# Reading a Minibinder's Interface with a Streptococcal FabZ

A histidine sits in a loop of our target, between an aspartate and a phenylalanine, at a site that also takes in a helix and neighbouring strands. The target is a 3-hydroxyacyl-ACP dehydratase of the FabZ family from Streptococcus, and the binder is a 64-residue miniprotein. Every structure and binding outcome here comes from a computer prediction, not an experiment.

Target sequence: MDKISMIDNIIYLDTHRIITERRLTMSEDVFGDHFPLFPVLPGVLLLEMISQSLTLFLASFQFPNFFELNFEKVKFQNYARPGDCLKAEIVLKKETIKEYTFSADIKTDTKSIAKIKKIKIIKKGY

Starting binder: QDFEVDISAEIFRLMRLIIYYRRSGNPEEVRELRRELRRILRKEYGDDGEFILNYFFFFFPEEQ

This is the structural model for those sequences.
């Protein structure tokens, strides 16, 4: 399935967190069609940025097959707009035999965009 | 202050499919998937399900 890339660069990566970035431009198809004078990024693409960041994190430290994300307490605080450079920070909070738990925060230099308190990924094979 | 919502893996998968078909120019598939997503959100959240749907797809008018 073709999907929009929500990550330009990995800014930071260790065993407990990943920080990614994505600059939003006016060329994004989802901005221009419906509110050309006041375009904003749909909330689902903020979740997609988190999903793609987690894929990079997990691939870097293990090569697991993880297919399901459950987001708990998703909170959008501001709109993301063309010209914004989004930074997503995702922090490993808990690892058990059966699952990973993360938190996530998406922001720009000037505003907080979204916070997700808990993201659960069930390990394949358990 | 905005509301908080839980998004299950099934709901997120449907949301990603809607974006996929929207970008590929398939408005009928978008409409069908949005209808299915609306059904699940109403089952899980009652009357608030429509608000949640619009929150995540605020700028896709064909979702109305």
């Amino acid at each position: 399935m073709d999907k929009i890339s929500m990550i330009d660069n990995i800014i930071y990566l260790d065993t407990h967190r990943i920080i990614t970035e994505r600059r939003l431009t006016m060329s994004e198809d989802v901005f221009g069609d419906h509110f050309p004078l006041f375009p904003v990024l749909p909330g689902v693409l903020l979740l997609e940025m988190i999903s793609q960041s987690l894929t990079l994190f997990l691939a870097s430290f293990q090569f697991p097959n993880f297919f399901e994300l459950n987001f708990e307490k998703v909170k959008f605080q501001n709109y993301a707009r063309p010209g914004d450079c989004l930074k997503a920070e995702i922090v490993l909070k808990k690892e058990t035999i059966k699952e990973y738990t993360f938190s996530a925060d998406i922001k720009t230099d000037t505003k907080s965009i979204a916070k997700i308190k808990k993201i659960k990924i069930i390990k394949k094979g358990y | 202050q905005d509301f908080e919502v839980d998004i299950s893996a099934e709901i997120f998968r449907l949301m990603r499919l809607i974006i996929y078909y929207r970008r590929s120019g398939n408005p009928e598939e978008v409409r069908e998937l949005r209808r299915e997503l609306r059904r699940i959100l109403r089952k899980e959240y009652g009357d608030d399900g429509e608000f949640i749907l619009n929150y995540f797809f605020f700028f896709f008018p064909e979702e109305q």

Mutations are always in the binder. Each mutant is built on, and compared with, the best design so far, which we call the reference.

## 1. A9L+R16Q+Y55R

In the starting binder, Ala9 hydrogen-bonds through its backbone to target Leu69 and Asn70, Arg16 forms a salt bridge with target Glu48, and Tyr55 rests on target Phe76. Does A9L+R16Q+Y55R make a better, worse or equivalent binder?

A worse one, by prediction. The Leu69 bond disappears and the salt bridge becomes a neutral hydrogen bond, although the new Arg55 reaches target Phe76 and Tyr79. Either loss could matter, but we cannot separate three simultaneous mutations.

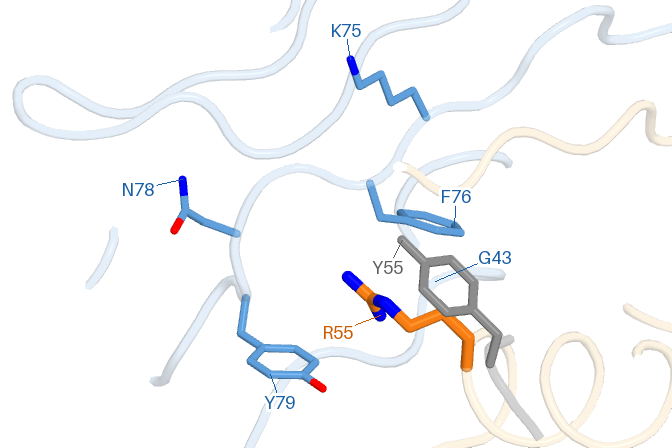
Y55R near target Phe76 and Tyr79, with the old side chain gray, the new one orange and target residues blue. Here and below, any dashes link polar atoms that lie close in one sampled model; the description keeps to bonds found in a majority of the models.

## 2. Q1L+E4Q+F12D

Binder Gln1 has no stable partner, Glu4 lies against target Lys73 and Lys75, and Phe12 covers target Leu47, Ser51 and Phe71. What does Q1L+E4Q+F12D do to complex formation?

It is predicted to disfavour it. Leu1 finds target Phe76, Asn78 and Tyr79, and Gln4 keeps both lysines, but Asp12 retains only Phe71. A carboxylate on a largely nonpolar patch is the likeliest culprit, though it is not tested alone.

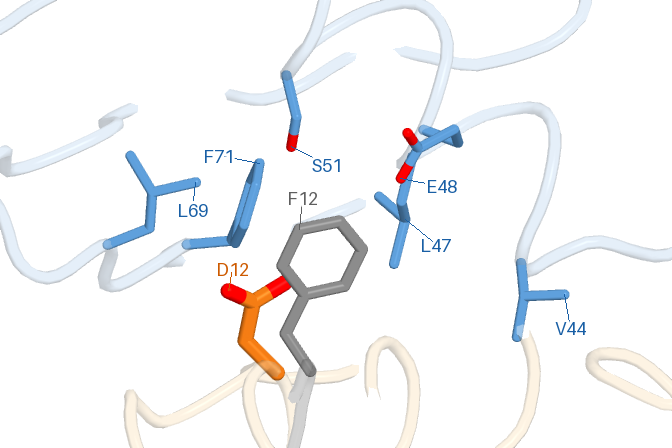
F12D with target Leu47, Ser51 and Phe71.

## 3. M15Y

Met15, in the binder's first helix, leans on target Val44. Would you call M15Y better, worse or a tie?

Worse, says the model. Tyr15 still touches Val44, so the contacts offer no explanation. Perhaps a flexible methionine fits here more easily than a rigid ring.

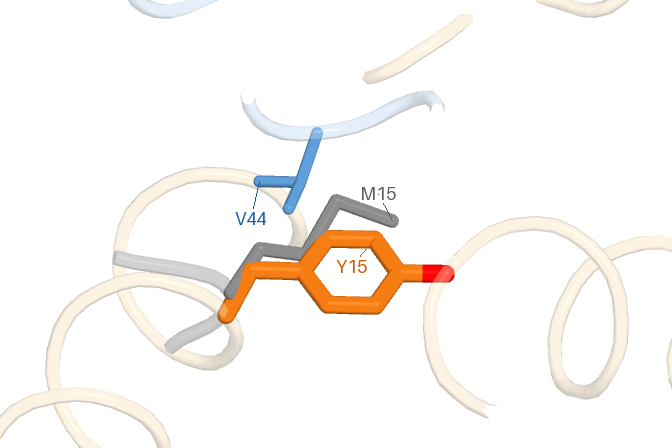
M15Y beside target Val44.

## 4. R16W

Binder Arg16 pairs with target Glu48 while sitting near the like charge of target Lys3. Is R16W an improvement, a setback or neither?

A predicted setback. Trp16 lies against Lys3 and offers Glu48 no partner, while binder Phe3 picks up target Phe76. A bulky aromatic probably suits this charged spot poorly.

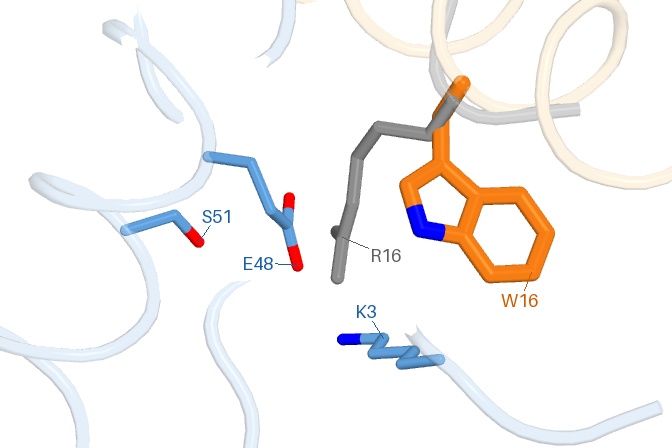
R16W with target Lys3, Glu48 and Ser51.

## 5. P61A

Pro61, in the binder's tail, has no lasting contact with the target. How should P61A affect the complex?

The prediction is essentially unchanged. Ala61 finds no partner either, suggesting that this position contributes little. We keep the proline.

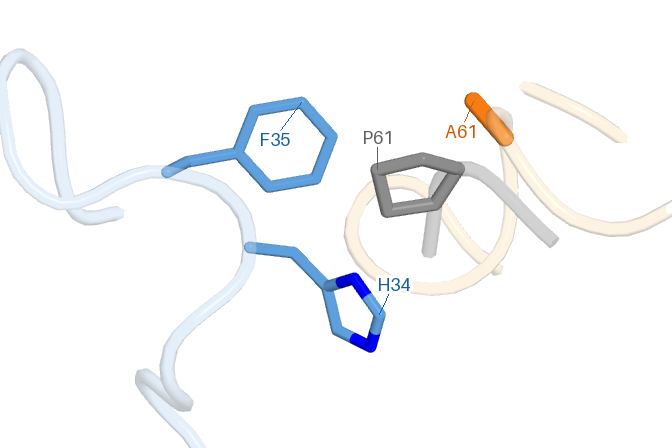
P61A with target His34 and Phe35.

## 6. S8T+R22K+F57I

Binder Ser8 grazes target Leu69 and Asn70, Arg22 makes a salt bridge with target Asp33, and Phe57 touches target Val44. Better, worse or a tie for S8T+R22K+F57I?

Better, in the model, and this mutant becomes the reference. Thr8 remains peripheral, and Lys22 keeps the salt bridge while packing against Asp33. Ile57 holds Val44 and adds a backbone hydrogen bond to target His34. Binder Phe3 and Phe12 also reach target Phe76 and Val44, respectively. Isoleucine may let the binder's loop settle closer, but the credit belongs to the trio.

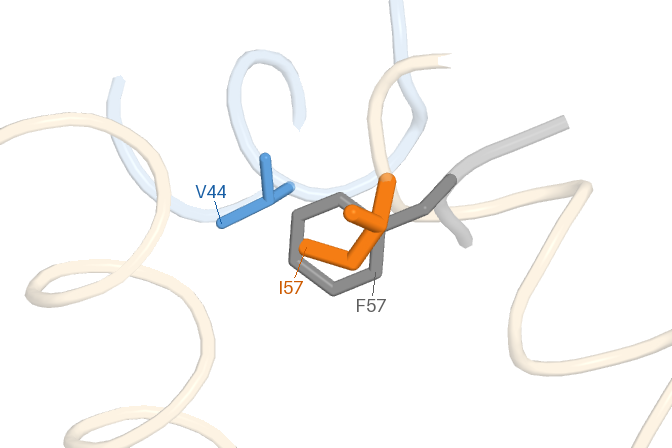
F57I beside target Val44.

## 7. R16E

Binder Arg16 still sits between an opposite charge, target Glu48, and a like one, target Lys3. Does reversing it with R16E give a stronger, weaker or equivalent binder?

Equivalent, as computed, so arginine stays. Glu16 bridges to Lys3 and now has Glu48 as its like-charged neighbour. Either sign apparently buys one attraction and one repulsion, whereas tryptophan makes no salt bridge at all.

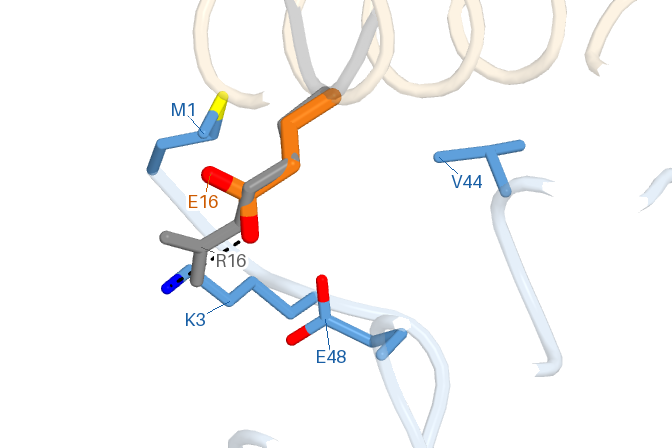
R16E with target Lys3 and Glu48.

## 8. I7E+R16Y+F56L

Binder Ile7 packs against target Leu47 and Phe71 and pairs backbones with the latter, while Arg16 holds target Glu48. Binder Phe56 bonds to the backbone of target Gly43 and Val44 and contacts Leu47 and Phe76. What follows from I7E+R16Y+F56L?

Complex formation is predicted to be strongly disfavoured. The model cannot place the binder reliably, so there are no new contacts to read. Putting charge on a nonpolar patch, removing a salt bridge and losing a ring could each contribute.

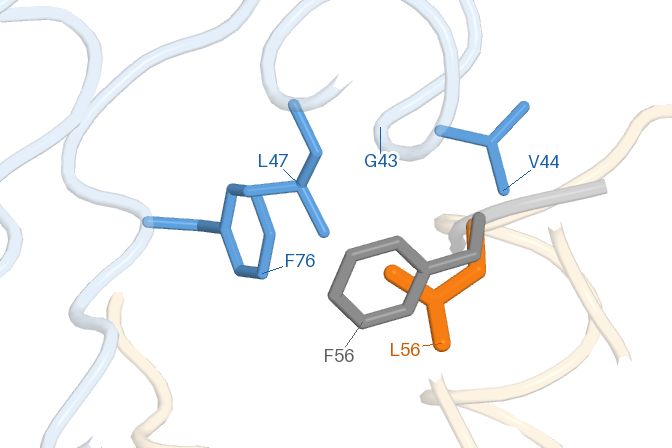
F56L with target Gly43, Val44, Leu47 and Phe76.

## 9. F12L+M15F+F56N

Binder Phe12 and Phe56 share target Leu47, and Phe12 joins Met15 on target Val44. Where does F12L+M15F+F56N fall: better, worse or tied?

Far worse, by prediction. Phe15 keeps Val44, but Leu12 only brushes the old patch, and Asn56 merely skims target Pro42, its backbone bonds gone. Shrinking both phenylalanines probably empties the centre of the interface.

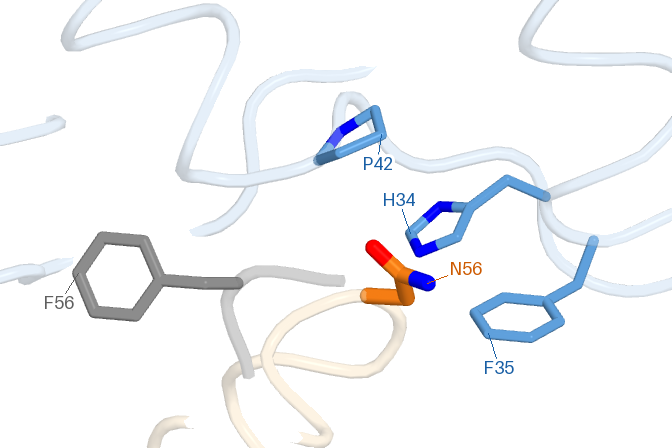
F56N with target His34, Phe35 and Pro42, the old binder laid onto the new pose.

## 10. M15Q+Y55F+F56Y

Binder Met15 touches target Val44. In the reference, Tyr55 and Phe56 both bond to the backbone of target Gly43 and rest on target Phe76. Is M15Q+Y55F+F56Y better, worse or equivalent?

The computed answer is far worse. Gln15 stays on Val44, but Phe55 has no steady contact, and Tyr56 loses Gly43 and Leu47. Moving a hydroxyl between neighbouring rings may unseat the end of this binder helix, though Gln15 could share the blame.

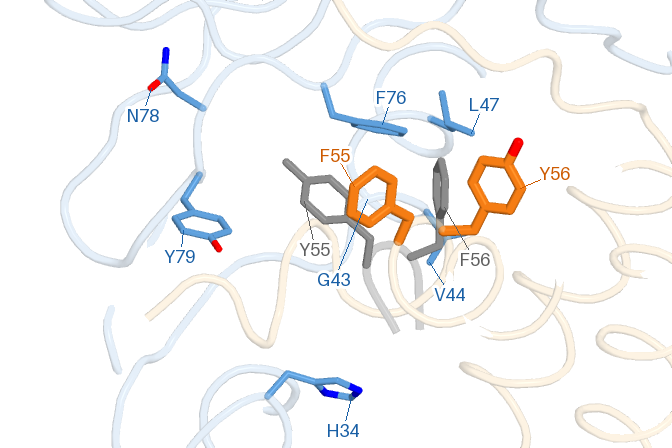
F56Y and Y55F with target Gly43, Val44, Leu47, Phe76 and Tyr79.

## 11. A9P

Ala9, at the start of the binder's first helix, touches target Glu68 and makes backbone hydrogen bonds to Leu69 and Asn70. What would A9P do to the complex?

Little, the model predicts, and alanine stays. Pro9 loses the hydrogen bonds but packs against all three residues. Proline has no backbone NH to donate, yet it often fits a helix's first turn, and its ring plausibly compensates.

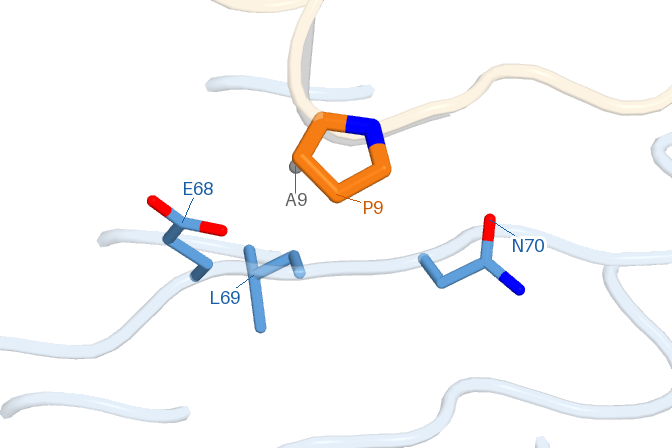
A9P with target Glu68, Leu69 and Asn70.

## 12. K22H

Binder Lys22 lies against target Asp33 and forms a salt bridge with it. Is K22H a win, a loss or a tie?

A predicted tie, and lysine stays. His22 makes no stable contact, so the bridge seems dispensable, perhaps because water competes well for charges at an interface's edge.

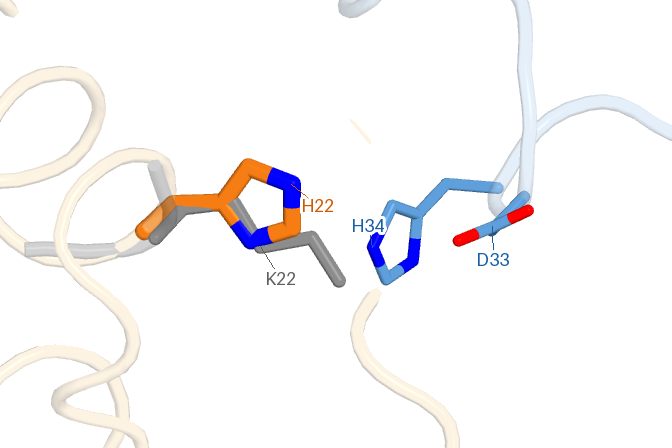
K22H with target Asp33 and His34.

## 13. I7V+F56W+F59N

Binder Ile7 and Phe56 both touch target Leu47, while Phe59 shares a backbone hydrogen bond with target Asp33. Does I7V+F56W+F59N bind better, worse or equally?

Worse, in prediction. Val7 preserves the isoleucine's contacts, and Asn59 trades Asp33 for target Val40, Pro42 and Tyr79. Trp56 keeps target Phe76 and the Gly43 bond but loses Leu47 and Val44, and binder Tyr55 lets go of Gly43. Tryptophan may be too large to seat properly, although Asn59 could also shift the tail.

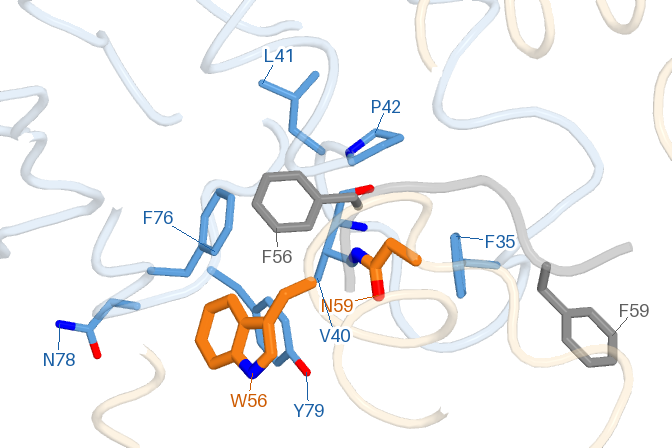
F56W and F59N with target Val40, Pro42, Phe76 and Tyr79, the old binder laid onto the new pose.

## 14. E4Y

Glu4, on the binder's strand, lies against target Lys73. Will E4Y help the complex form, hinder it or leave it alone?

It is predicted to leave it much as it is, so glutamate stays. Tyr4 spreads over target Lys73, Lys75 and Lys117, and binder Asp2 bridges to Lys75, but binder Phe3 leaves target Phe76. The gains and the loss may cancel.

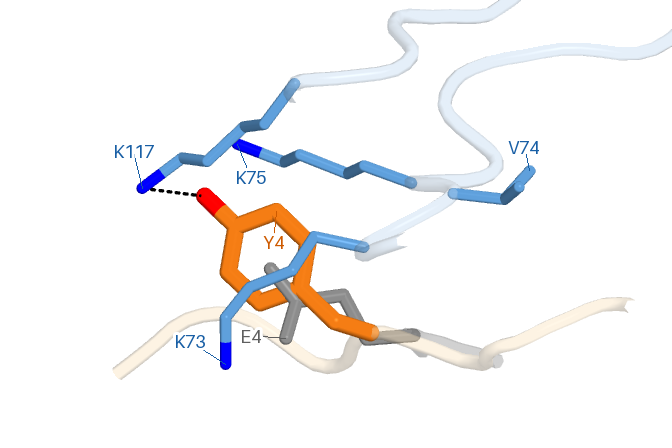
E4Y with target Lys73, Lys75 and Lys117.

## 15. D6I+F58S+F59H

Binder Asp6 hydrogen-bonds to the backbone of target Lys73, Phe58 covers target Val30 and Pro42, and Phe59 bonds to target Asp33. Better, worse or a tie for D6I+F58S+F59H?

A tie in the model, leaving the reference unchanged. Ile6 touches target Glu72, Ser58 hydrogen-bonds to target His34, and His59 grazes target Phe35. The tail seems able to exchange nonpolar contacts for polar ones, unless Ile6 masks a cost.

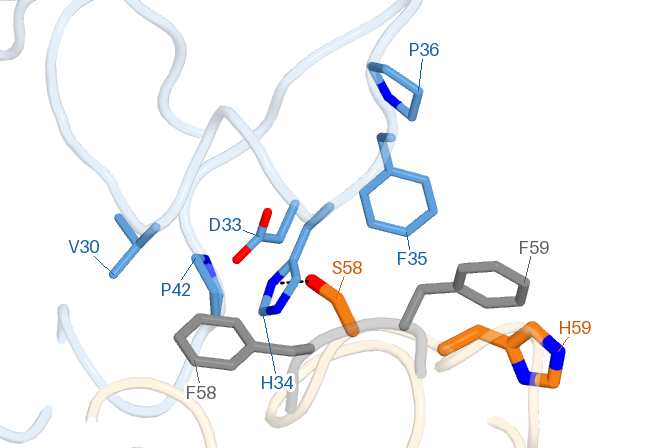
F58S and F59H with target Val30, Asp33, His34, Phe35 and Pro42.

## 16. F3Y+K22E+F56Y

Binder Phe3 and Phe56 both rest on target Phe76, and Lys22 pairs with target Asp33. Is F3Y+K22E+F56Y an improvement, a setback or neither?

A predicted setback. Tyr3 leaves Phe76, and Glu22 hydrogen-bonds to target His34. Tyr56 now bonds to the backbone of Phe76 but gives up target Gly43, Val44 and Leu47. Since the bridge at binder position 22 appears dispensable, suspicion falls on the added hydroxyls, though the new negative charge is not cleared.

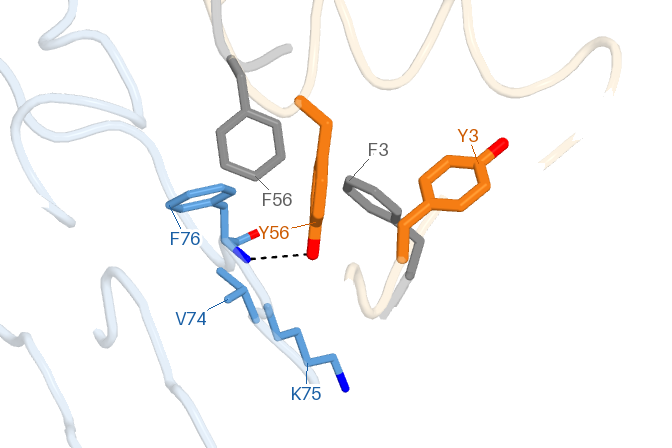
F56Y and F3Y with target Val74, Lys75 and Phe76, the old binder laid onto the new pose.

## 17. F58P

Phe58, just past the binder's third helix, lies on target Val30 and Pro42. What do you expect F58P to do to complex formation?

It is predicted to favour it, and this mutant becomes the reference. Pro58 nestles against target Gly32, Val40 and Pro42, with backbone hydrogen bonds to Asp33 and His34. Binder Ile19, Arg23 and Asn54 also gain target Pro42, Val30 and His34, respectively. A compact, rigid residue probably sets the tail in a shape that matches the target's loop.

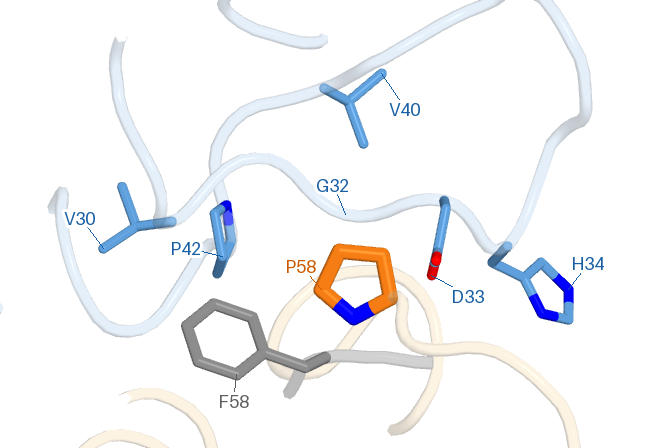
F58P with target Gly32, Asp33, His34, Val40 and Pro42.

## What does this target want?

The best design carries S8T+R22K+F57I+F58P. It is predicted to bind far better than the start, with a confidently modelled interface.

Final binder: QDFEVDITAEIFRLMRLIIYYKRSGNPEEVRELRRELRRILRKEYGDDGEFILNYFIPFFPEEQ

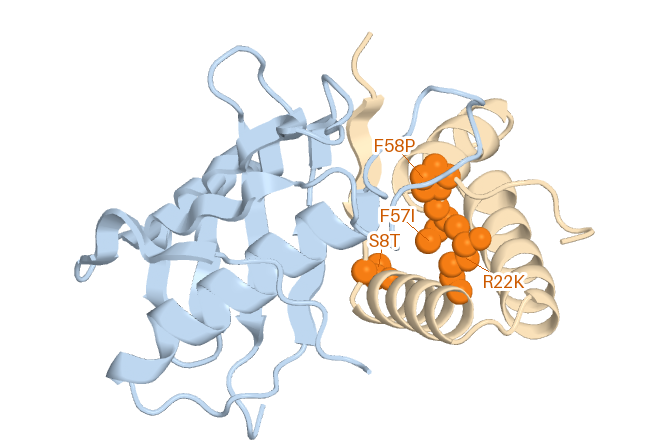
The final complex, with the target pale blue, the binder pale orange and side chains that differ from the start as orange spheres.

The predictions favor a binder strand paired with the target's backbone at Phe71 and Val74, beside a nonpolar centre. There, binder Ile7, Phe12 and Phe56 converge on target Leu47, Met15 and Ile19 cover target Val44, and Tyr55 and Phe56 hold target Gly43 and Phe76. Every mutant replacing Phe12, Tyr55 or Phe56 fares worse in the model, though each carries other mutations too.

They also favor a charged residue of either sign at binder position 16 and proline at 58, against the target's His34 loop. Thr8, Lys22 and Ile57 are supported only as a group. Binder positions 4, 9, 22 and 61 each tolerate a single substitution with little predicted effect.

Finally, the predictions argue against tyrosine at binder position 15 and tryptophan at 16 and, less directly, against charge at 7 or 12 and any change of size or polarity at 56.